Nanobody replacements at the surface of a bacterial MmcQ-like protein

The starting design was a nanobody (VHH) that sat against its target, a bacterial MmcQ-like protein, through CDR1 and CDR3. Every structure and binding outcome here was computed rather than measured.

Starting nanobody: QLQLQESGPGLVKPSETLSLTCTVSGGSISNHIVIWSWIRQPPGKGLEWIGHILYDGNTNYNPSLKNRVTISVDTSKNQFSLKLSSVTAADTAVYYCARSLVWSPGRYSRGQGTLVTVSS

Target sequence: MADYPDVPEEFLARVRTRCAGLPEAVEERAWRGTRWRVGQRTFAHLLEVDGGKPASYAEASGLDSGSVLTFRATGPELVALSIAPHPFFKPRWAANVVGLVLDADTDWDEVGELLVESFCASAPKKLADRVDRPA

Folding the sequences together gives this model.
């Protein structure tokens, strides 16, 4: 079994906590790191870049090593985040996915807001309507 | 829990500068995806947007007020401020500070408001 480096436990705990209140969200191991989905849609993926791998994440983020969170964005949010500077980055492999580099300076309230928006963009209306949108 | 608290003098003399501060707690003023705004409601009238500021210092002001308005941020105190110069009785209002995401400025949360009266 190939062991990939995991993100620091603190980052996993922080993301987990912010996803735990989202109705019917499922946390599961992805091919690398951890993902959260609602129904069949992944709305968050947390993984470690190490030694320039995975190459697509390293290239998009500018990292050789470090922790990244990807999430969904649409409409005006996607437009704004696609041109935002570090710590945001735009993966080329998916139109509606944005990335965020995580580190000691990460604003976890900001992360929580991004995760709620991603969940609501991914979830059926009935579930999305049960969530207070950030303001 | 995020909280916004307006503070400043409740009485300002005509022609002087109205100065208010919004203290943010339970969240960071430096949040990249948030707009920090000032709004007011004159007695018996609707809400009027005054202007806003982003984490990087960029501002936008209501064109009808822009010559008299300055909004600024103090990251060390987790605060943002409003200065409105050359006030008249027409500037008497309840003033609110507010927070919204950059892509959804019409959906906001606000403080409880502070009455500022412009009077001799």
């Amino acid at each position: 079994m190939a062991d990939y480096p995991d993100v620091p436990e603190e980052f996993l705990a922080r993301v987990r906590t912010r996803c735990a209140g989202l109705p019917e969200a499922v946390e599961e191991r992805a091919w690398r790191g951890t993902r959260w989905r609602v129904g069949q849609r992944t709305f968050a993926h947390l993984l470690e870049v190490d030694g320039g791998k995975p190459a697509s994440y390293a290239e998009a983020s500018g990292l050789d090593s470090g922790s990244v969170l990807t999430f969904r964005a649409t409409g005006p949010e996607l437009v704004a985040l696609s041109i935002a500077p570090h710590p945001f980055f735009k993966p080329r492999w998916a139109a509606n996915v944005v990335g965020l580099v995580l580190d000691a300076d990460t604003d976890w309230d900001e992360v929580g807001e991004l995760l709620v928006e991603s969940f609501c963009a991914s979830a059926p209306k009935k579930l999305a309507d049960r969530v207070d949108r950030p303001a | 829990q995020l909280q916004l608290q307006e503070s400043g003098p409740g009485l300002v003399k005509p022609s002087e500068t109205l100065s208010l501060t919004c203290t943010v707690s339970g969240g960071s003023i430096s949040n990249h995806i948030v707009i920090w705004s000032w709004i007011r409601q004159p007695p018996g009238k609707g809400l009027e947007w005054i202007g806003h500021i982003l984490y990087d210092g960029n501002t936008n002001y209501n064109p009808s007020l822009k010559n008299r308005v300055t909004i600024s941020v103090d990251t060390s105190k987790n605060q943002f401020s409003l200065k409105l110069s050359s006030v008249t009785a027409a500037d008497t209002a309840v003033y609110y500070c507010a927070r919204s995401l950059v892509w959804s400025p019409g959906r906001y949360s606000r403080g409880q408001g502070t009455l500022v009266t412009v009077s001799s």

Numbering is sequential along each chain, and residues belong to the nanobody unless marked as the target's. In CDR1, N31 lay against target E110 and hydrogen bonded to target E113. H32 rested on target P87, F88 and E110, hydrogen bonding to the last, and I33 met target F88, E110 and L114. In CDR3, R99 formed a salt bridge with target E113 and a hydrogen bond to the backbone of target A135. L101 leaned on target E117 and P134, while W103 covered target P76, E77 and L81. A script chose the replacements, and each trial was built on and compared with the best design so far, the incumbent.

1. L101I underperformed the starting design in silico. The leucine had rested against target E117 and P134, whereas the isoleucine variant could not be placed reliably on the target. Isoleucine branches closer to the backbone, so it may have fitted this spot less well despite being similarly hydrophobic. The starting design remained the incumbent.

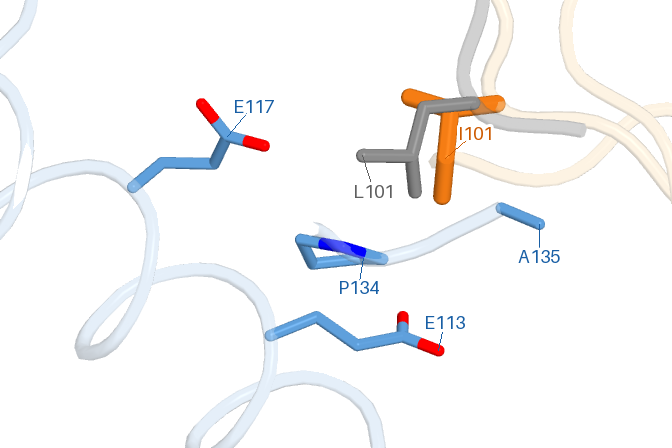
L101I is shown with target E113, E117, P134 and A135, with the old side chain in gray, the new one in orange and target residues in blue. The close-ups each come from a single predicted structure, whose polar contacts are dashed; the discussion ignores those that don't recur across predictions.

2. N31R, V34S and G106D together were expected to hurt, and were dropped. N31 had engaged target E110 and E113, V34 had only grazed target E113, and G106 in CDR3 had no lasting contact. The variant had no dependable binding geometry. Arginine may have been too bulky at position 31, or the aspartate unwelcome near an acidic surface, but the trial did not separate these possibilities.

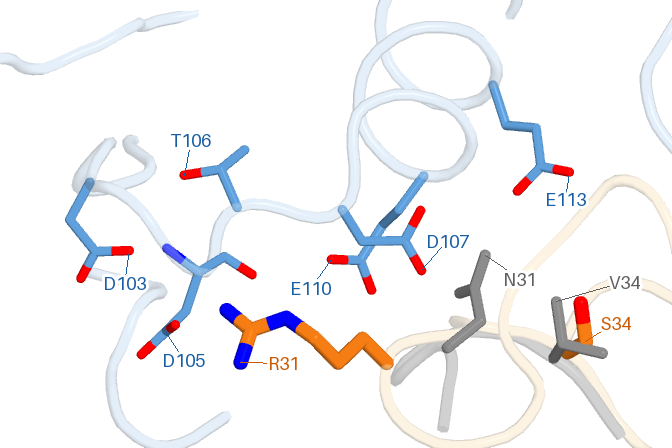
N31R and V34S are shown with the variant laid onto the earlier pose, beside target D103, D105, T106, D107, E110 and E113.

3. With V34S and S104R, the design was expected to be a stronger binder, and it became the incumbent. S104 in CDR3 had no consistent partner, but R104 formed a salt bridge with target E117 and a hydrogen bond to the backbone of target P134. It also came close to the like charge of target R133, and R99 lost its hydrogen bond to target A135. S34 gave up the valine's faint contact with target E113. The new charge pair seemed the likeliest source of the gain, although neither replacement was tested alone.

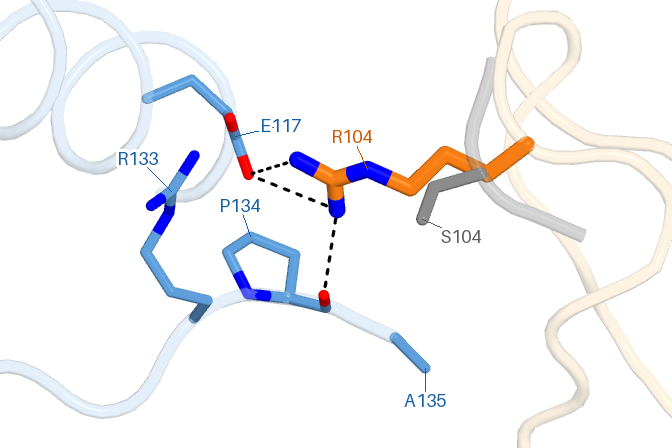
S104R is shown with target E117, R133, P134 and A135.

4. R104D with Y108I underperformed in silico, so the incumbent stayed. Y108 in CDR3 had only brushed target A135, while R104 had paired with target E117. No trustworthy pose emerged for the variant. An aspartate facing that glutamate would plausibly turn attraction into repulsion, though losing the tyrosine may also have mattered.

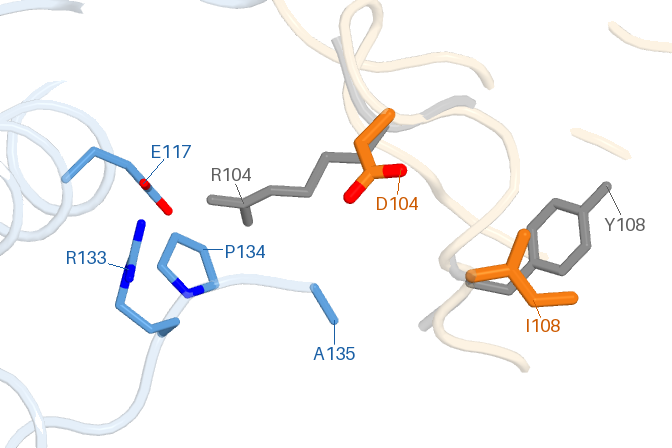
R104D and Y108I are shown with target E117, R133, P134 and A135.

5. G26K, H32W and W103N were expected to make a far weaker binder, and none was kept. G26 had been marginally in contact with target D109, H32 had lain on target P87 and F88 with a backbone hydrogen bond to target E110, and W103 had covered target P76, E77 and L81. The variant's placement was uncertain. A small, polar asparagine probably could not replace the broad indole surface at position 103, and tryptophan at 32 may have crowded the target loop.

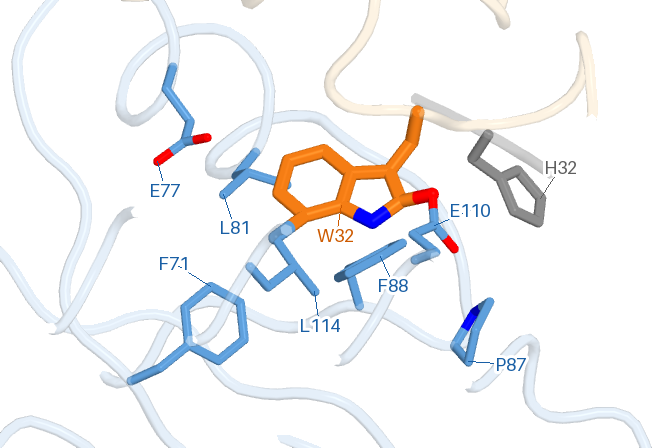
H32W is shown with target F71, E77, L81, P87, F88, E110 and L114.

6. The combination of G26H, S28M and L101R outperformed the incumbent in silico and was carried forward. L101, which by then rested on target A135, gave way to an arginine that formed salt bridges with target E110 and E113. These glutamates lie about a helical turn apart, a spacing that suits a long side chain with a broad, positive tip. In CDR1, M28 kept the serine's backbone hydrogen bond to target D107 and added packing against it, while H26 only skimmed target D109, as glycine had. H32 and I33 lost their backbone hydrogen bonds to target E110, and R104 was no longer close to target R133. The gain could be credited only to the set as a whole.

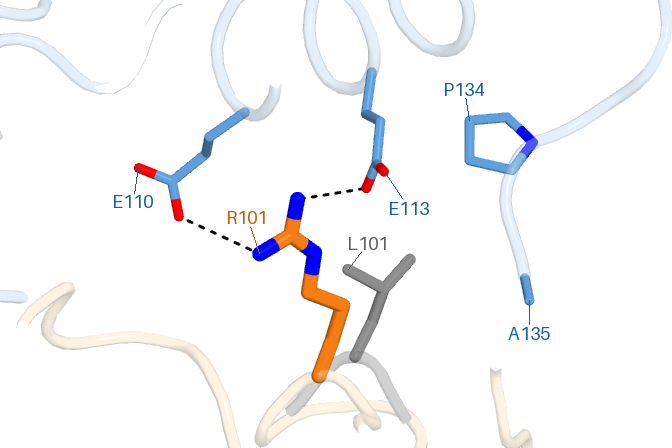
L101R is shown with target E110, E113, P134 and A135.

7. H26G and M28S, which restored the original residues while leaving R101, were expected to hurt. Position 26 stayed at the fringe of target D109, but S28 held neither the methionine's packing nor its backbone hydrogen bond with target D107. H26 and M28 thus appeared to contribute as a pair, beyond whatever R101 supplied, and both stayed in the incumbent.

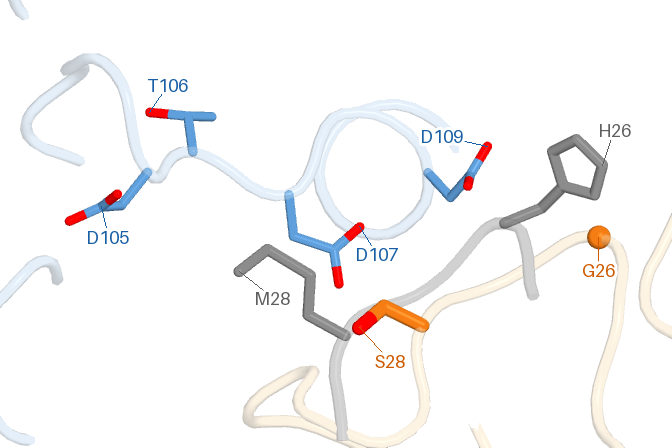
M28S and H26G are shown with target D105, T106, D107 and D109.

8. Y108V alone underperformed in silico and was discarded. The tyrosine had made only a glancing contact with target A135, and valine made no persistent one. So small a difference in contacts did not explain the result. One possibility was that the aromatic ring helped support the shape of CDR3.

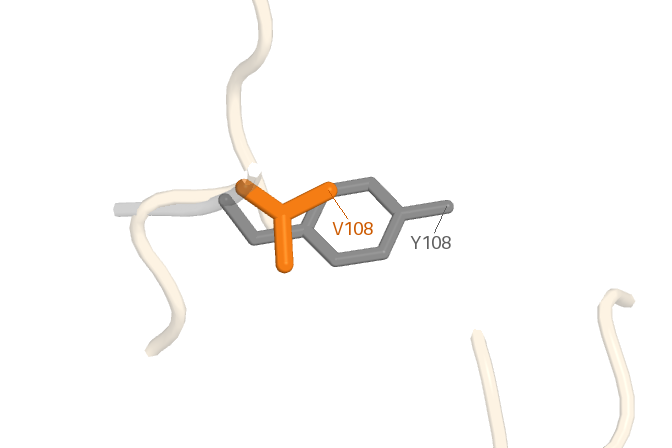
Y108V is shown with no target residue close enough to be drawn.

9. I33R and W103V together were expected to hurt greatly, and the incumbent was retained. I33 had nestled against target L81, F88 and E110, and W103 against target P76, E77, A80 and L81, so between them they covered a largely nonpolar patch. The variant could not be positioned with confidence. Putting a charge against leucine and phenylalanine could be costly even on an acidic target, and valine, although hydrophobic, offers much less surface than tryptophan.

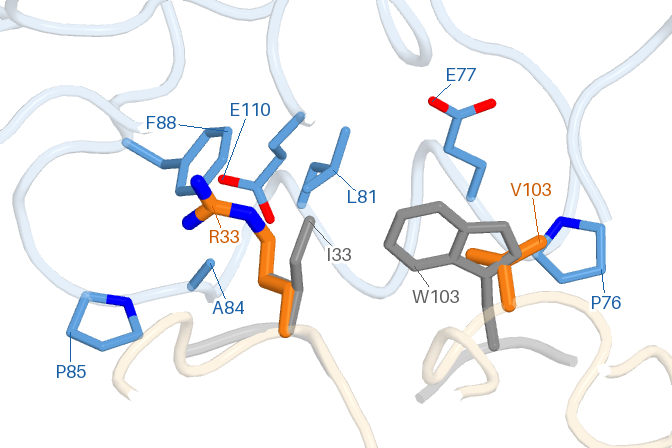
I33R and W103V are shown with the variant laid onto the earlier pose, beside target P76, E77, L81, A84, P85, F88 and E110.

10. M28W with W103K underperformed by a wide margin in silico and was set aside. M28 had fitted against target D107 and W103 against the helical stretch from target P76 to L81, but the variant settled into no reliable pose. Asparagine, valine and now lysine at position 103 had each accompanied a large decline. That pattern suggested the tryptophan was an anchor, although it had always been replaced alongside other residues.

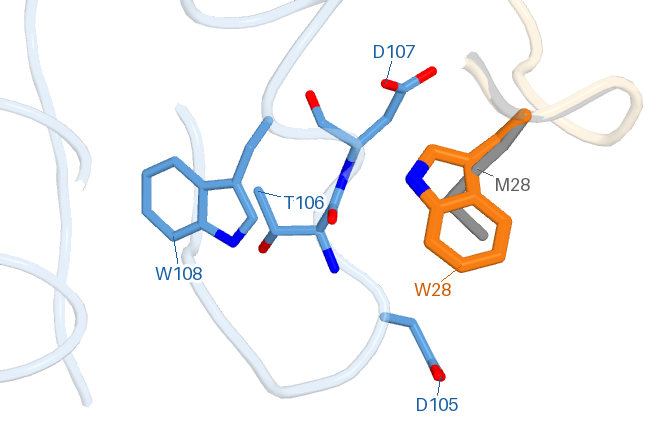
M28W is shown with the variant laid onto the earlier pose, beside target D105, T106, D107 and W108.

11. The CDR3 variant carrying R101Q, V102T and Y108T was expected to be a much weaker binder and was not adopted. R101 had bridged target E110 and E113, whereas V102 and Y108 had only light contact with target A80 and A135, respectively. No convincing arrangement was predicted afterward. Glutamine can hydrogen bond but lacks the charge for a salt bridge, which probably explained part of the decline. Losing Y108 had already been unfavorable on its own in trial 8.

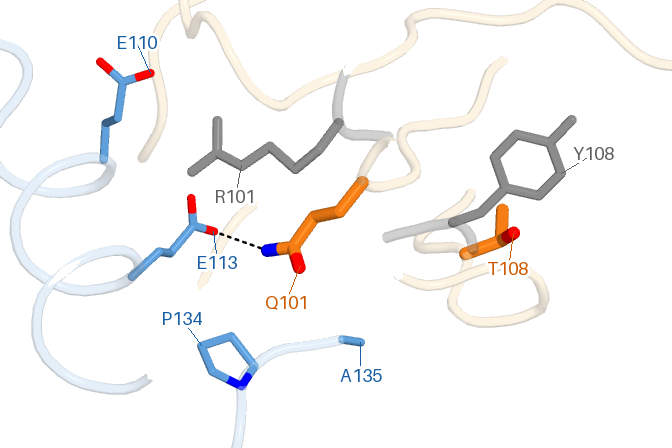
R101Q and Y108T are shown with target E110, E113, P134 and A135.

12. H26R and R107W underperformed in silico, leaving the incumbent unchanged. R26 remained at the edge of target D109 without forming a salt bridge, and W107 in CDR3 lost the arginine's packing on target A135. Elsewhere, H32 regained contact with target P87 and F88 and its backbone hydrogen bond to target E110. Against that, M28 lost its hydrogen bond to target D107, I33 its packing on target F88, and R101 its salt bridge with target E110. These losses apparently outweighed the gains.

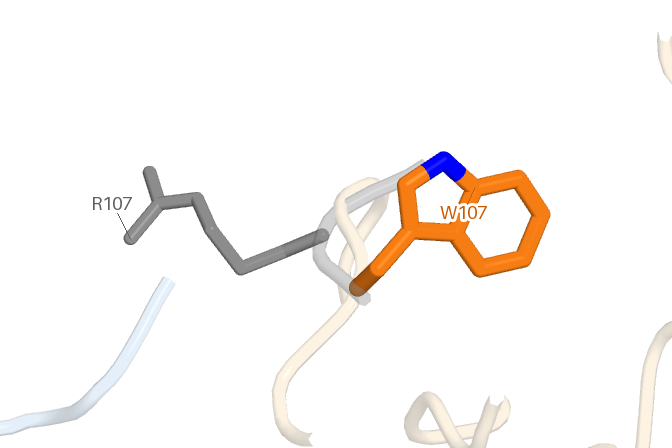
R107W is shown with the old binder laid onto the new pose and no target residue near enough to be drawn.

13. R99K was expected to hurt, so arginine stayed. R99 had paired with target E113, whereas the lysine paired with target D107 and E110 in a shifted pose. L2 gained a backbone hydrogen bond to target D109 and W103 reached target L114, but M28 lost its hold on target D107 and N31 its packing on target E110. R104 also returned to the vicinity of target R133. Keeping the charge was not enough, perhaps because arginine's reach and hydrogen bonding geometry helped align the rest of the interface.

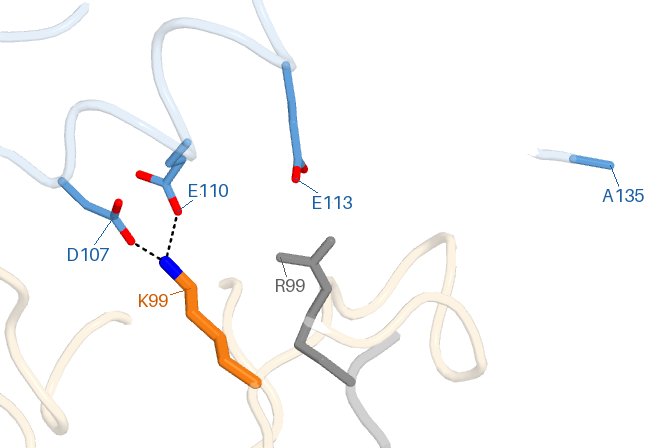
R99K is shown with target D107, E110, E113 and A135.

14. N31S outperformed the incumbent by a wide margin in silico and took its place. The asparagine had lain against target E110, and the serine hydrogen bonded to it instead. As the only replacement, it could be credited with the gain. A likely reason was that the shorter side chain set a hydroxyl beside the glutamate without crowding it, which would also fit the decline in trial 2, where N31R was among the replacements.

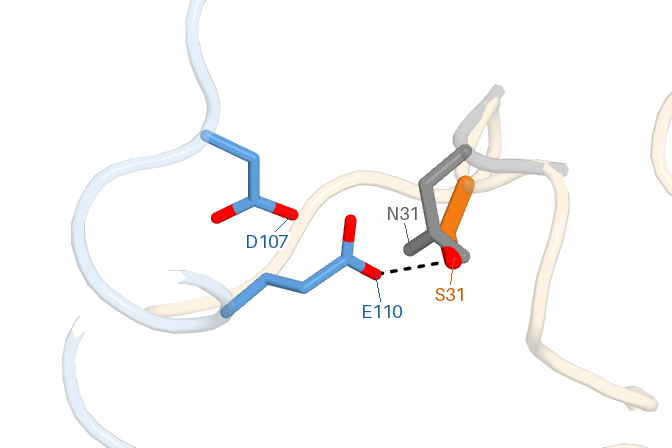
N31S is shown with target D107 and E110.

15. With H26G alone, the design was expected to be a weaker binder, and histidine was kept. Both residues scarcely reached target D109, so the contacts offered no explanation. Glycine may have made the start of CDR1 more flexible. The result also meant that the decline in trial 7 could not simply be assigned to M28S.

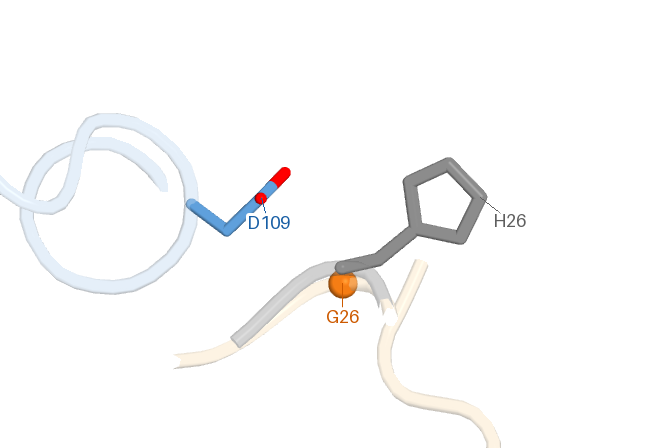
H26G is shown with target D109.

The best design overall came from trial 14 and carried G26H, S28M, N31S, V34S, L101R and S104R. It far outperformed the starting nanobody in silico, and its interface was predicted with confidence.

Final nanobody: QLQLQESGPGLVKPSETLSLTCTVSHGMISSHISIWSWIRQPPGKGLEWIGHILYDGNTNYNPSLKNRVTISVDTSKNQFSLKLSSVTAADTAVYYCARSRVWRPGRYSRGQGTLVTVSS

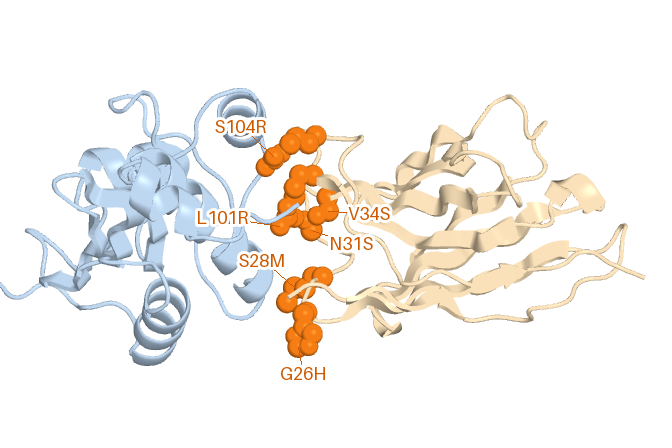
The whole final complex is shown with the target in pale blue, the nanobody in pale orange and the side chains that differ from the start as orange spheres.

For this target, the predictions favored arginines in CDR3 facing the acidic helix: R99 at target E113, R101 between target E110 and E113, and R104 at target E117. Beside these they favored hydrophobic cover, with a large aromatic at 103 over target P76, E77, A80 and L81, and I33 against target L81, F88 and E110. The rest of CDR1 did best with a small hydrogen bond donor at 31 for target E110 and methionine at 28 against target D107, while H32 rested on target P85 and hydrogen bonded to the backbone of target H86. H26 and Y108 were preferred despite their minimal contact.

The predictions disfavored variants that gave up W103, put a charge at 33, or removed the positive charge at 101 or 104, although all of these were tested in combination with other replacements. Even lysine for arginine at 99 was expected to hurt. Positive charge appeared useful where its length and position let it pair with the target's glutamates while leaving the neighboring packing intact.